Nanobody design against a Mucilaginibacter Hpt domain-containing protein

Target, an Hpt domain-containing protein from Mucilaginibacter (possibly one domain of it): MQIDLTNLDLDLTLLNEIADGSDEFIVESIGMFLDQAPDTLQGIANGLENSDWPAAGGAAHKLKATLGFFGMLNSQALLAQIESSCKTGSPDVEELTAKLEQANALITASSAALSKIKEEAAANL

Starting nanobody (VHH, 115 residues): QLQLVESGGGLVQAGGSMRLSCAASRNVDDYVMGWHRQAPGKQRELVAKIYYGFANYADSVKGRFTISRDNTKNTVYLQMNSLKVEDTAVYYCAAQVGPREPEYWGQGTQVTVSS

Backbone model:
């Protein structure tokens, strides 16, 4: 599927409102996300692979909150579905793996943009 | 319809501390929660806001006030340290979805800092 580069799964309005002009806050908040998101995504994948639904659902829950802050709403919805299915105790793992792959692609693209934004904010410190 | 109820206000000496609480009538995990204040004769101003674990503060309170939340109790807190007479105001809890103006407000709690 070809992604329109002008339509990233990203909305910085909340970030900018909370930061209120603070470049330090922008660097810190984006930095934490970029550091933690890959490991949390891997945690979801590992949980699904090992049939550890509490682990997969817990990791999805954790990442879902952070995705909302950066307005990554499509990714957030995918993680919410993964979490909800894991809570049933008998999720369709093939379906959830496909959702995780889709979320990972969206998050990767938005993270590249966030990395550039972090670099620009860091230059002002 | 979301209801917000503030508590914890009162009279305190300058240099003292006080903790305000804001109880929400239902889950507010996805709301931007905030504290605002209005001193006599002044316009209401933002004090602090929090979304999930991300918080920011007005310059006048930075380093002295801390906003926090306990999602298991649907409660938001404002810890106020090193209070000054100019912190005297009615403090309001507010909730909003996203970056729009707050849609829900509490009735307010009076904080009076005496010299």
């Amino acid at each position: 599927m070809q992604i329109d580069l002008t339509n990233l799964d990203l909305d910085l309005t909340l970030l900018n409102e909370i930061a209120d002009g603070s470049d330090e806050f922008i660097v810190e908040s984006i930095g934490m996300f970029l550091d933690q998101a890959p490991d949390t995504l891997q945690g979801i994948a590992n949980g699904l692979e090992n049939s550890d639904w509490p682990a997969a659902g817990g990791a999805a829950h954790k990442l879902k909150a952070t995705l909302g802050f950066f307005g990554m709403l499509n990714s957030q919805a995918l993680l919410a579905q993964i979490e909800s299915s894991c809570k049933t105790g008998s999720p369709d793992v093939e379906e959830l793996t496909a959702k995780l792959e889709q979320a990972n692609a969206l998050i990767t693209a938005s993270s590249a943009a966030l990395s550039k934004i972090k670099e620009e904010a860091a230059a002002n410190l | 319809q979301l209801q917000l109820v503030e508590s914890g206000g009162g009279l305190v000496q300058a240099g003292g501390s006080m903790r305000l609480s804001c109880a929400a009538s239902r889950n507010v995990d996805d709301y931007v929660m905030g504290w605002h204040r209005q001193a006599p004769g002044k316009q209401r101003e933002l004090v602090a806001k929090i979304y999930y674990g991300f918080a920011n503060y007005a310059d006048s309170v930075k380093g002295r006030f801390t906003i926090s939340r306990d999602n298991t109790k649907n409660t938001v807190y404002l810890q106020m340290n090193s209070l000054k007479v100019e912190d005297t105001a009615v403090y309001y809890c507010a909730a909003q979805v996203g970056p729009r103006e707050p849609e829900y407000w509490g009735q307010g709690t009076q904080v009076t800092v005496s010299s």

The site was mostly helical and largely hydrophobic. In the binder's CDR2, Tyr51 packed against target Phe69, Tyr52 against Ala65, and Phe54 against Phe25, Ser29 and Met32. Binder Lys49 and Asn56 both touched target Ile18, the lysine also forming a salt bridge with Glu17 and the asparagine hydrogen bonding to the backbone of Ile18 and Ala19. Binder Val32 (CDR1) rested on target Leu14, and Pro99 (CDR3) on Thr13.

Numbering is sequential along each chain, not by an antibody scheme, and all changes were in the binder. Structures and binding outcomes alike were computed, and none was measured.

1. The Tyr51Ile/Tyr52Val mutant was compared with the starting design, and its predicted binding was worse. Smaller, branched side chains replaced the rings lying against target Phe69 and Ala65, and no reliable binding pose emerged.

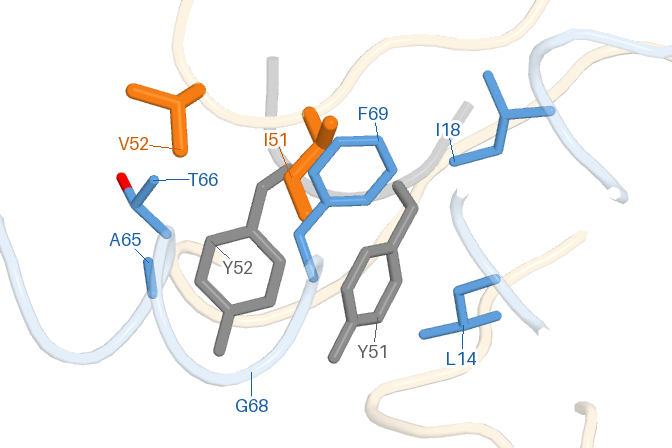
Tyr51Ile and Tyr52Val near target Ala65 and Phe69, with old side chains gray, new ones orange and target residues blue. These views use one predicted model apiece and draw its polar contacts as dashes; the discussion ignores those that don't recur across predictions.

2. Tyr52Trp with Phe54Ile appeared to impair predicted binding. The ring beside target Ala65 grew, while the one against Phe25, Ser29 and Met32 disappeared. The binder could not be placed with confidence, so crowding and lost packing both remained possible causes.

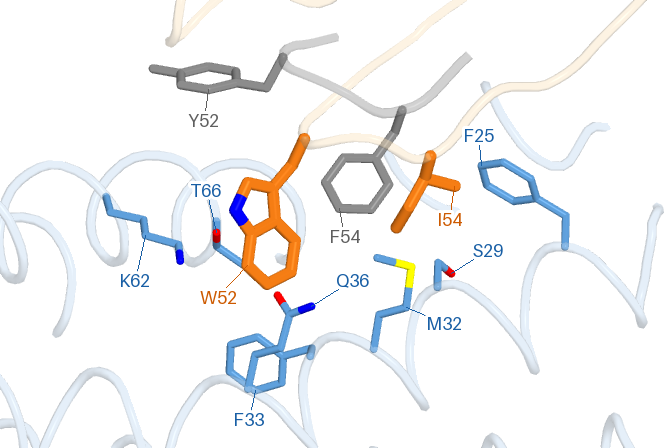
Tyr52Trp and Phe54Ile near target Phe25, Met32 and Thr66.

3. With Tyr51Leu and Asn56Pro, the binder was expected to bind less tightly. Its pose was uncertain. Leucine removed the aromatic partner of target Phe69, and proline, which restricts loop shape, could not donate hydrogen bonds to the Ile18 and Ala19 backbone.

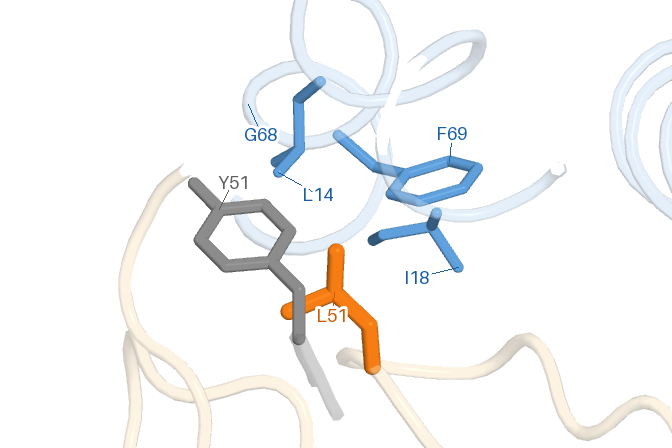
Tyr51Leu near target Leu14, Ile18 and Phe69.

4. When Tyr52Asn and Pro99Gln were introduced, the modelled complex was weaker. Polar amides replaced the rings resting on target Ala65 and Thr13. This may have cost nonpolar packing, but no dependable pose was available to show it.

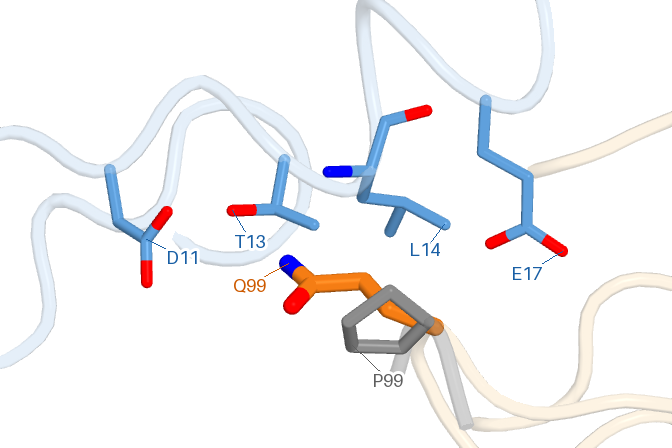
Pro99Gln near target Thr13, Leu14 and Glu17.

5. The Tyr51Gly/Tyr52Gly mutant was judged about equivalent in predicted binding to the starting design, which remained the current lead. Gly51 only grazed target Phe69, and Gly52 exchanged packing on Ala65 for a backbone hydrogen bond to Thr66. The binder shifted, bringing its Phe54 onto target Phe70 and its Asn56 onto Phe25, which perhaps offset the missing rings.

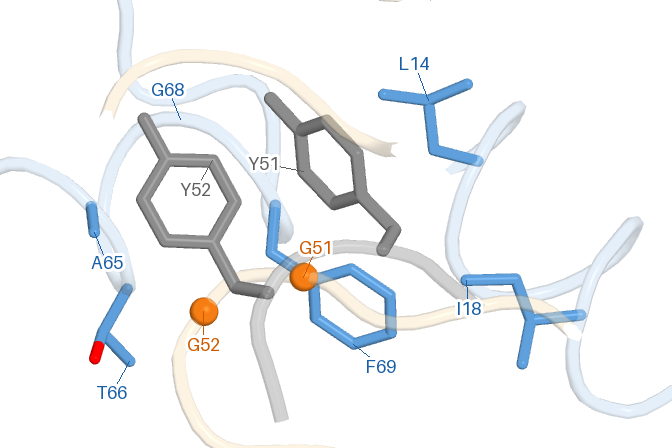
Tyr51Gly and Tyr52Gly near target Ala65, Thr66 and Phe69.

6. Asn56Arg with Pro99Arg appeared to weaken computed binding. Long, positively charged side chains replaced compact ones at target Ile18, Ala19 and Thr13. The model did not settle on a pose, leaving the cause unclear.

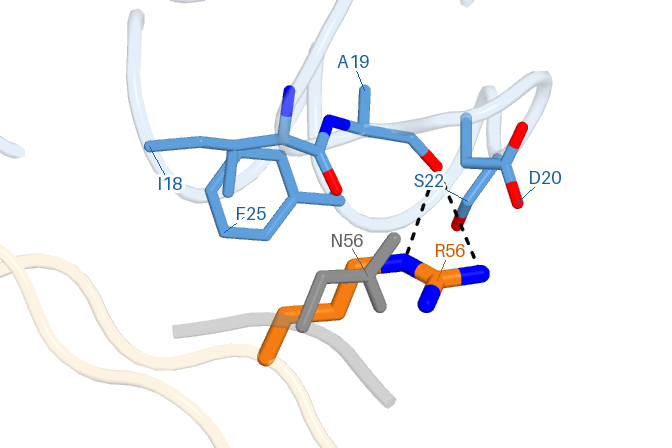
Asn56Arg near target Ile18, Ala19 and Asp20.

7. With Tyr51Phe and Ala55Leu, binding was expected to be looser. The ring on target Phe69 lost its hydroxyl, and an alanine that had only brushed Phe25 became bulkier. The new contacts were too uncertain to explain the result.

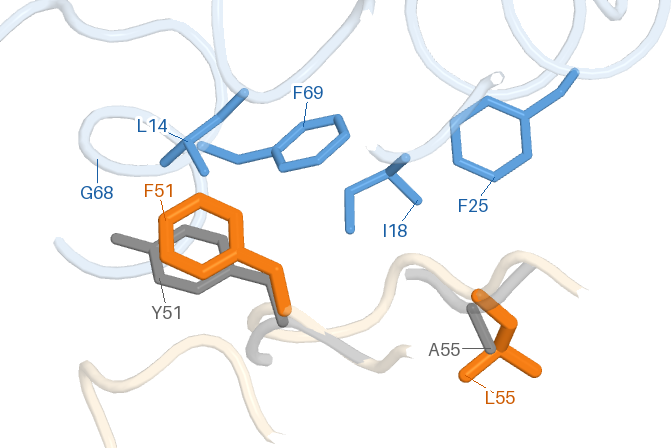
Tyr51Phe and Ala55Leu laid onto the earlier design's pose, near target Phe25 and Phe69.

8. When Val28Ile and Glu101Ala were introduced, the predicted complex was about as tight, and the current lead stood. Neither position, in CDR1 and CDR3 respectively, held a steady target contact before or after, although the pose moved and binder Asn56 reached target Phe25.

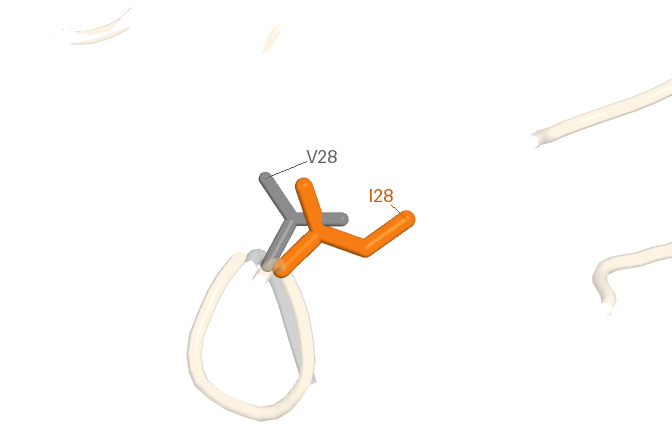
Val28Ile, with the old binder laid onto the new pose and no target residue close enough to draw.

9. The Val32Ile/Tyr52Asp mutant was set against the current lead, and its predicted binding was better. Ile32, one carbon larger, kept target Leu14 and added Glu17 and Ile18, whereas Asp52 only skimmed Ala65 and Thr66. In a shifted pose, binder Tyr51, Phe54 and Asn56 gained target Ile18, Thr66 and Phe25, respectively. Together the changes may have seated the loops more snugly on the hydrophobic surface. This mutant became the current lead.

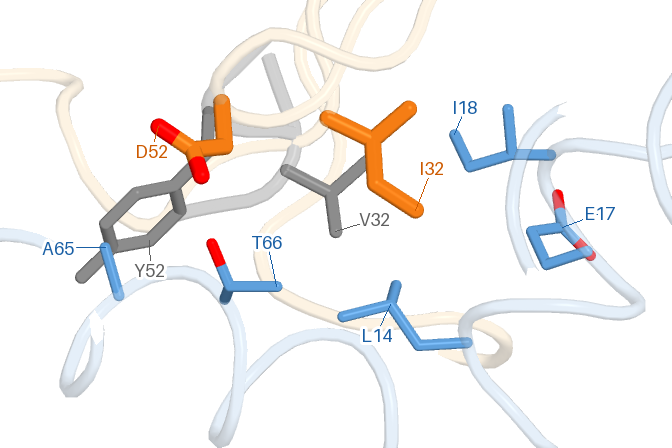
Val32Ile and Tyr52Asp near target Leu14, Ile18, Ala65 and Thr66.

10. Asp30Tyr with Tyr51Phe appeared to impair predicted binding severely. Position 30 in CDR1, previously without a steady partner, now lay against target Lys64 and Ala65. Phe51 kept Leu14 and Phe69 but lost Ile18, a small difference that hardly explained so large a drop.

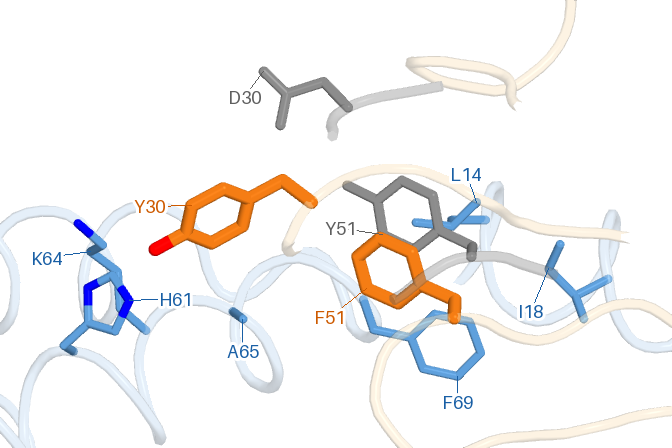
Asp30Tyr and Tyr51Phe near target Ile18, Lys64, Ala65 and Phe69.

11. With Phe54Gly and Asn56Gln, the binder was expected to bind far less tightly. No credible pose was found. Glycine removed the ring nestled among target Phe25, Ser29, Thr66, Phe69 and Phe70, probably a costly loss, and the longer glutamine may have misplaced the amide bonded to the target backbone.

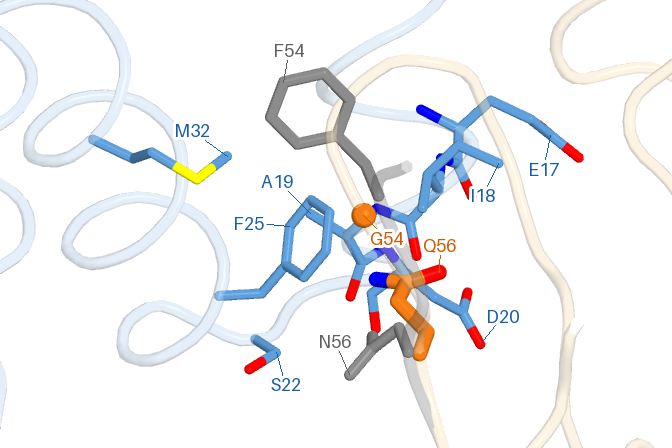
Phe54Gly and Asn56Gln laid onto the earlier design's pose, near target Ile18, Ala19 and Phe25.

12. When Asp30Tyr and Asn56Arg were introduced, computed binding was little different, and neither was kept. Tyr30 gained packing on target Lys64 and Ala65 and a hydrogen bond to Lys64, while binder Asp52 bonded to Thr66. Arg56 touched target Ile18, Ala19 and Phe25 and formed a salt bridge with Asp20, but gave up the backbone hydrogen bonds, possibly cancelling the gains.

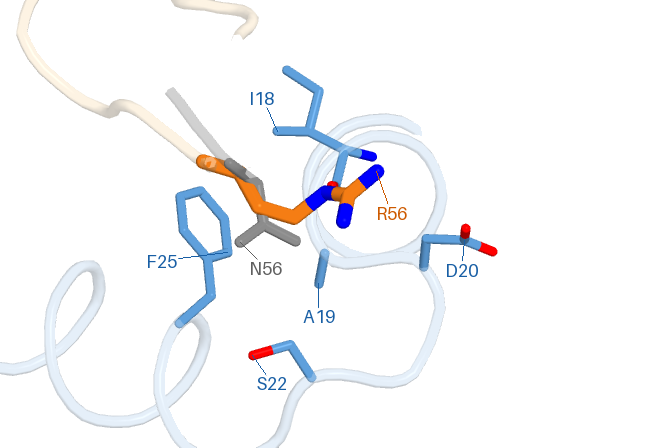
Asn56Arg near target Ile18, Asp20 and Phe25.

13. The Phe54Leu/Ala55Val mutant was judged far worse than the current lead in predicted binding. It had no trustworthy pose. Leucine may have fitted among target Phe25, Phe69 and Phe70 less well than a flat ring, or valine may have crowded the loop beside Phe25.

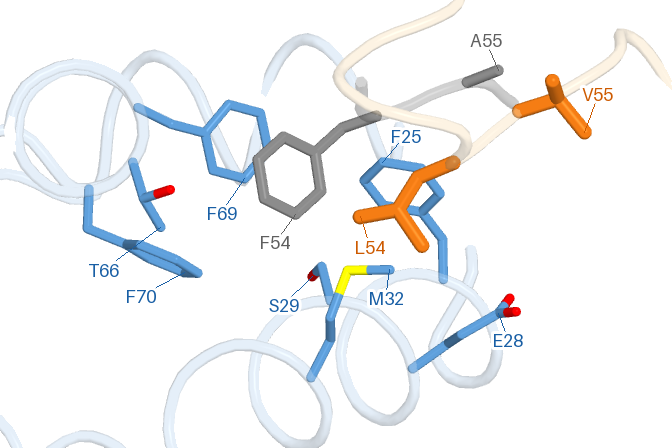
Phe54Leu and Ala55Val near target Phe25, Phe69 and Phe70.

14. Tyr51Met with Pro99Arg appeared to reduce modelled binding. Met51 kept target Ile18 and Phe69, and Arg99 kept Thr13 and Glu17, but both lost Leu14. The flexible chains probably covered that leucine less well than the rings had.

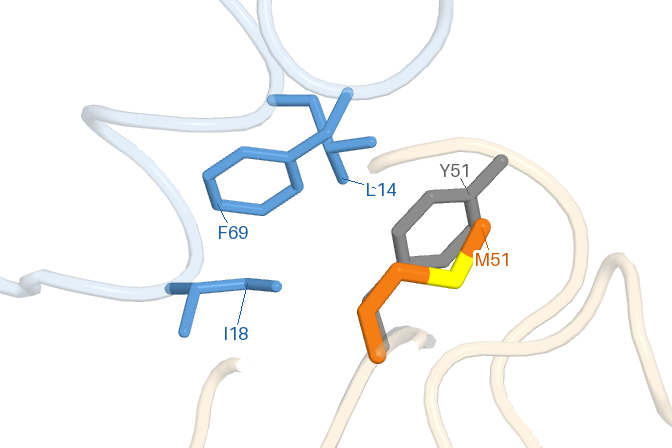
Tyr51Met near target Leu14, Ile18 and Phe69.

15. With Asp29Glu and Asp30Tyr, the binder was expected to bind more tightly. Neither aspartate had held a steady contact. The longer Glu29 reached target His61 with a hydrogen bond, and Tyr30 covered Ala65. Binder Asp52 also settled against Ala65 and hydrogen bonded to the backbone and side chain of Thr66. This wider footprint plausibly explained the gain, and both changes joined the current lead.

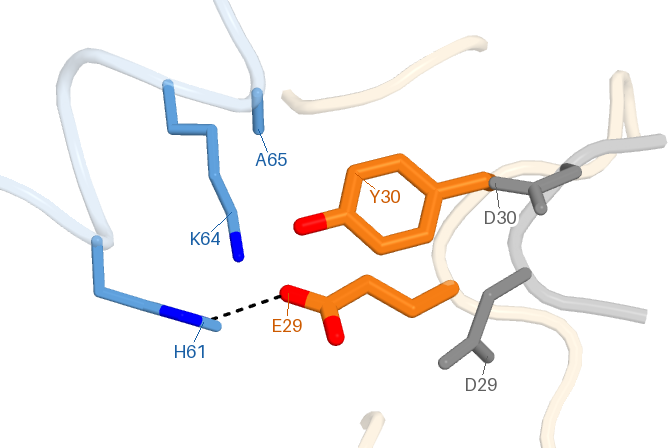
Asp29Glu and Asp30Tyr near target His61, Lys64 and Ala65.

16. When Tyr51Phe and Asn56Arg were introduced, the predicted complex was weaker. Phe51 still touched target Leu14 and Phe69. Arg56 retained the backbone hydrogen bonds and added Ala19 packing and an Asp20 salt bridge. Binder Lys49 slipped off target Ile18, but the contacts otherwise offered no explanation.

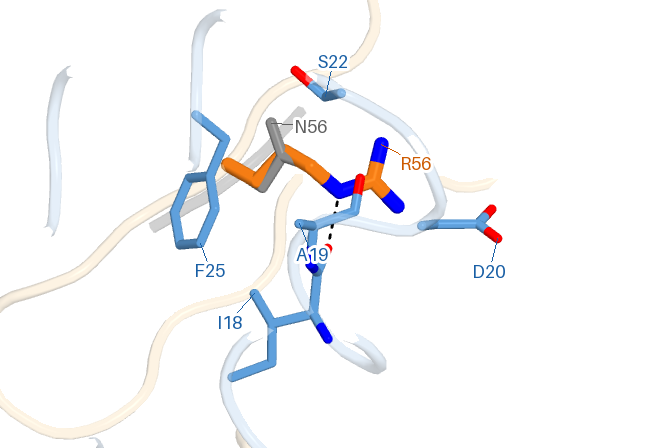
Asn56Arg near target Ala19, Asp20 and Phe25.

17. The Asp52Thr/Ala55Ile mutant was compared with the current lead, and its computed binding was much worse. Thr52 lost the hydrogen bonds to target Thr66 and scarcely reached Ala65, which binder Tyr30 also left. Ile55, despite its bulk, still only brushed target Phe25. Disruption around Ala65 and Thr66 seemed the likeliest cause.

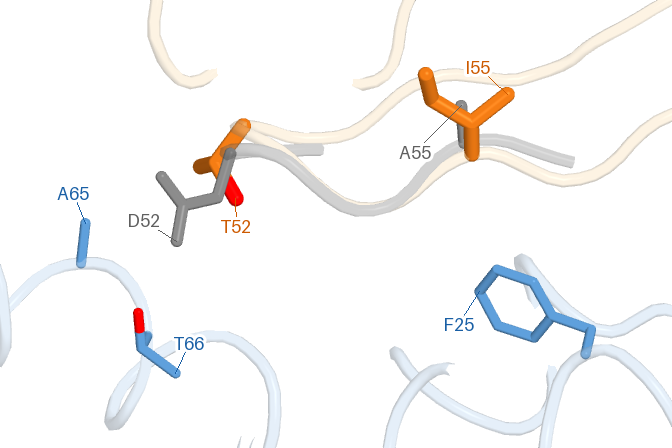
Asp52Thr and Ala55Ile near target Phe25, Ala65 and Thr66.

18. Ile32Tyr with Pro99Thr appeared to damage predicted binding greatly. The pose was unresolved. Tyrosine may have been too large for the space at target Leu14 and Ile18, while threonine removed the rigid ring lying on Thr13, Leu14 and Glu17.

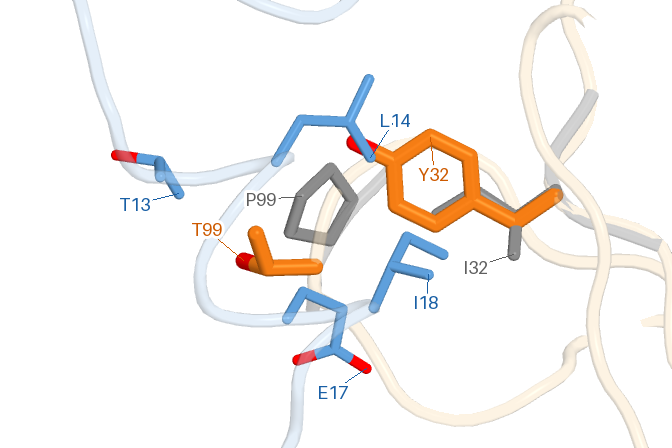
Ile32Tyr and Pro99Thr laid onto the earlier design's pose, near target Thr13, Leu14 and Ile18.

19. With Gly53Ile and Asn56Arg, tighter binding was expected. Glycine had made no steady contact, whereas Ile53 gave target Met32 a hydrophobic partner. Arg56 lay along target Ile18, Ala19 and Phe25, keeping the backbone hydrogen bond to Ile18 but not Ala19. Binder Lys49 lost its Glu17 salt bridge and Ile18 contact, but the added packing apparently outweighed this. Both changes were kept.

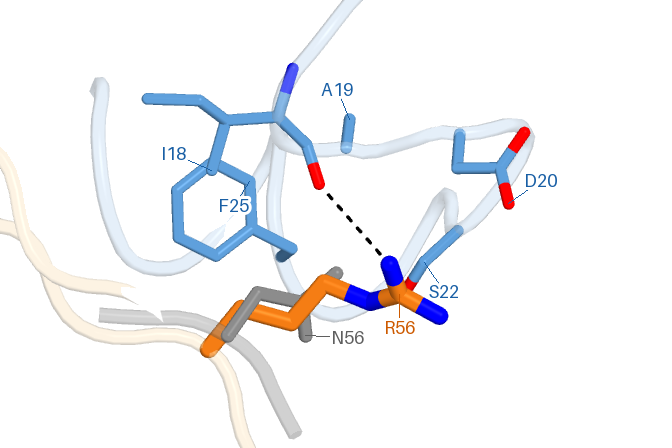
Asn56Arg near target Ile18, Ala19 and Phe25.

The best design carried Asp29Glu, Asp30Tyr, Val32Ile, Tyr52Asp, Gly53Ile and Asn56Arg. It was predicted to bind far better than the start, with a confidently modelled interface.

Final sequence: QLQLVESGGGLVQAGGSMRLSCAASRNVEYYIMGWHRQAPGKQRELVAKIYDIFARYADSVKGRFTISRDNTKNTVYLQMNSLKVEDTAVYYCAAQVGPREPEYWGQGTQVTVSS

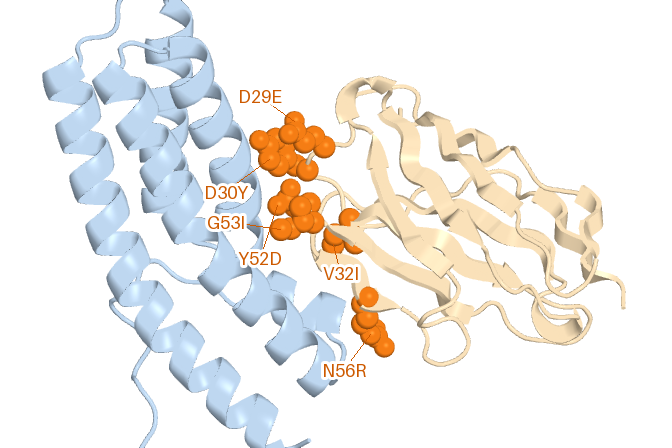
The whole final complex, with the target pale blue, the binder pale orange and side chains that differ from the start as orange spheres.

The predictions favored an interface centered on two CDR2 aromatics: Phe54 among target Phe25, Met32, Phe69 and Phe70, and Tyr51 across Leu14, Ile18 and Phe69. Around them, they favored aliphatic side chains, with binder Ile32 on target Leu14 and Ile18, Ile53 on Met32, and Pro99 on Thr13, Leu14 and Glu17. Binder Tyr30 added a ring over target Ala65. Polar links ran from binder Glu29 to target His61, Asp52 to Thr66, Arg56 to the Ile18 backbone, and framework Lys62 to Glu24.

Changes came in pairs, so these individual preferences remained inferences, and Tyr30 and Arg56 each appeared in better, equivalent and worse mutants. The predictions argued against replacing binder Phe54 or Pro99, enlarging Ala55, putting tyrosine at position 32, or breaking the hydrogen bonds of Asp52. They also disfavored replacing Tyr51, even with phenylalanine, as only the repositioned double glycine mutant lost it without a predicted penalty.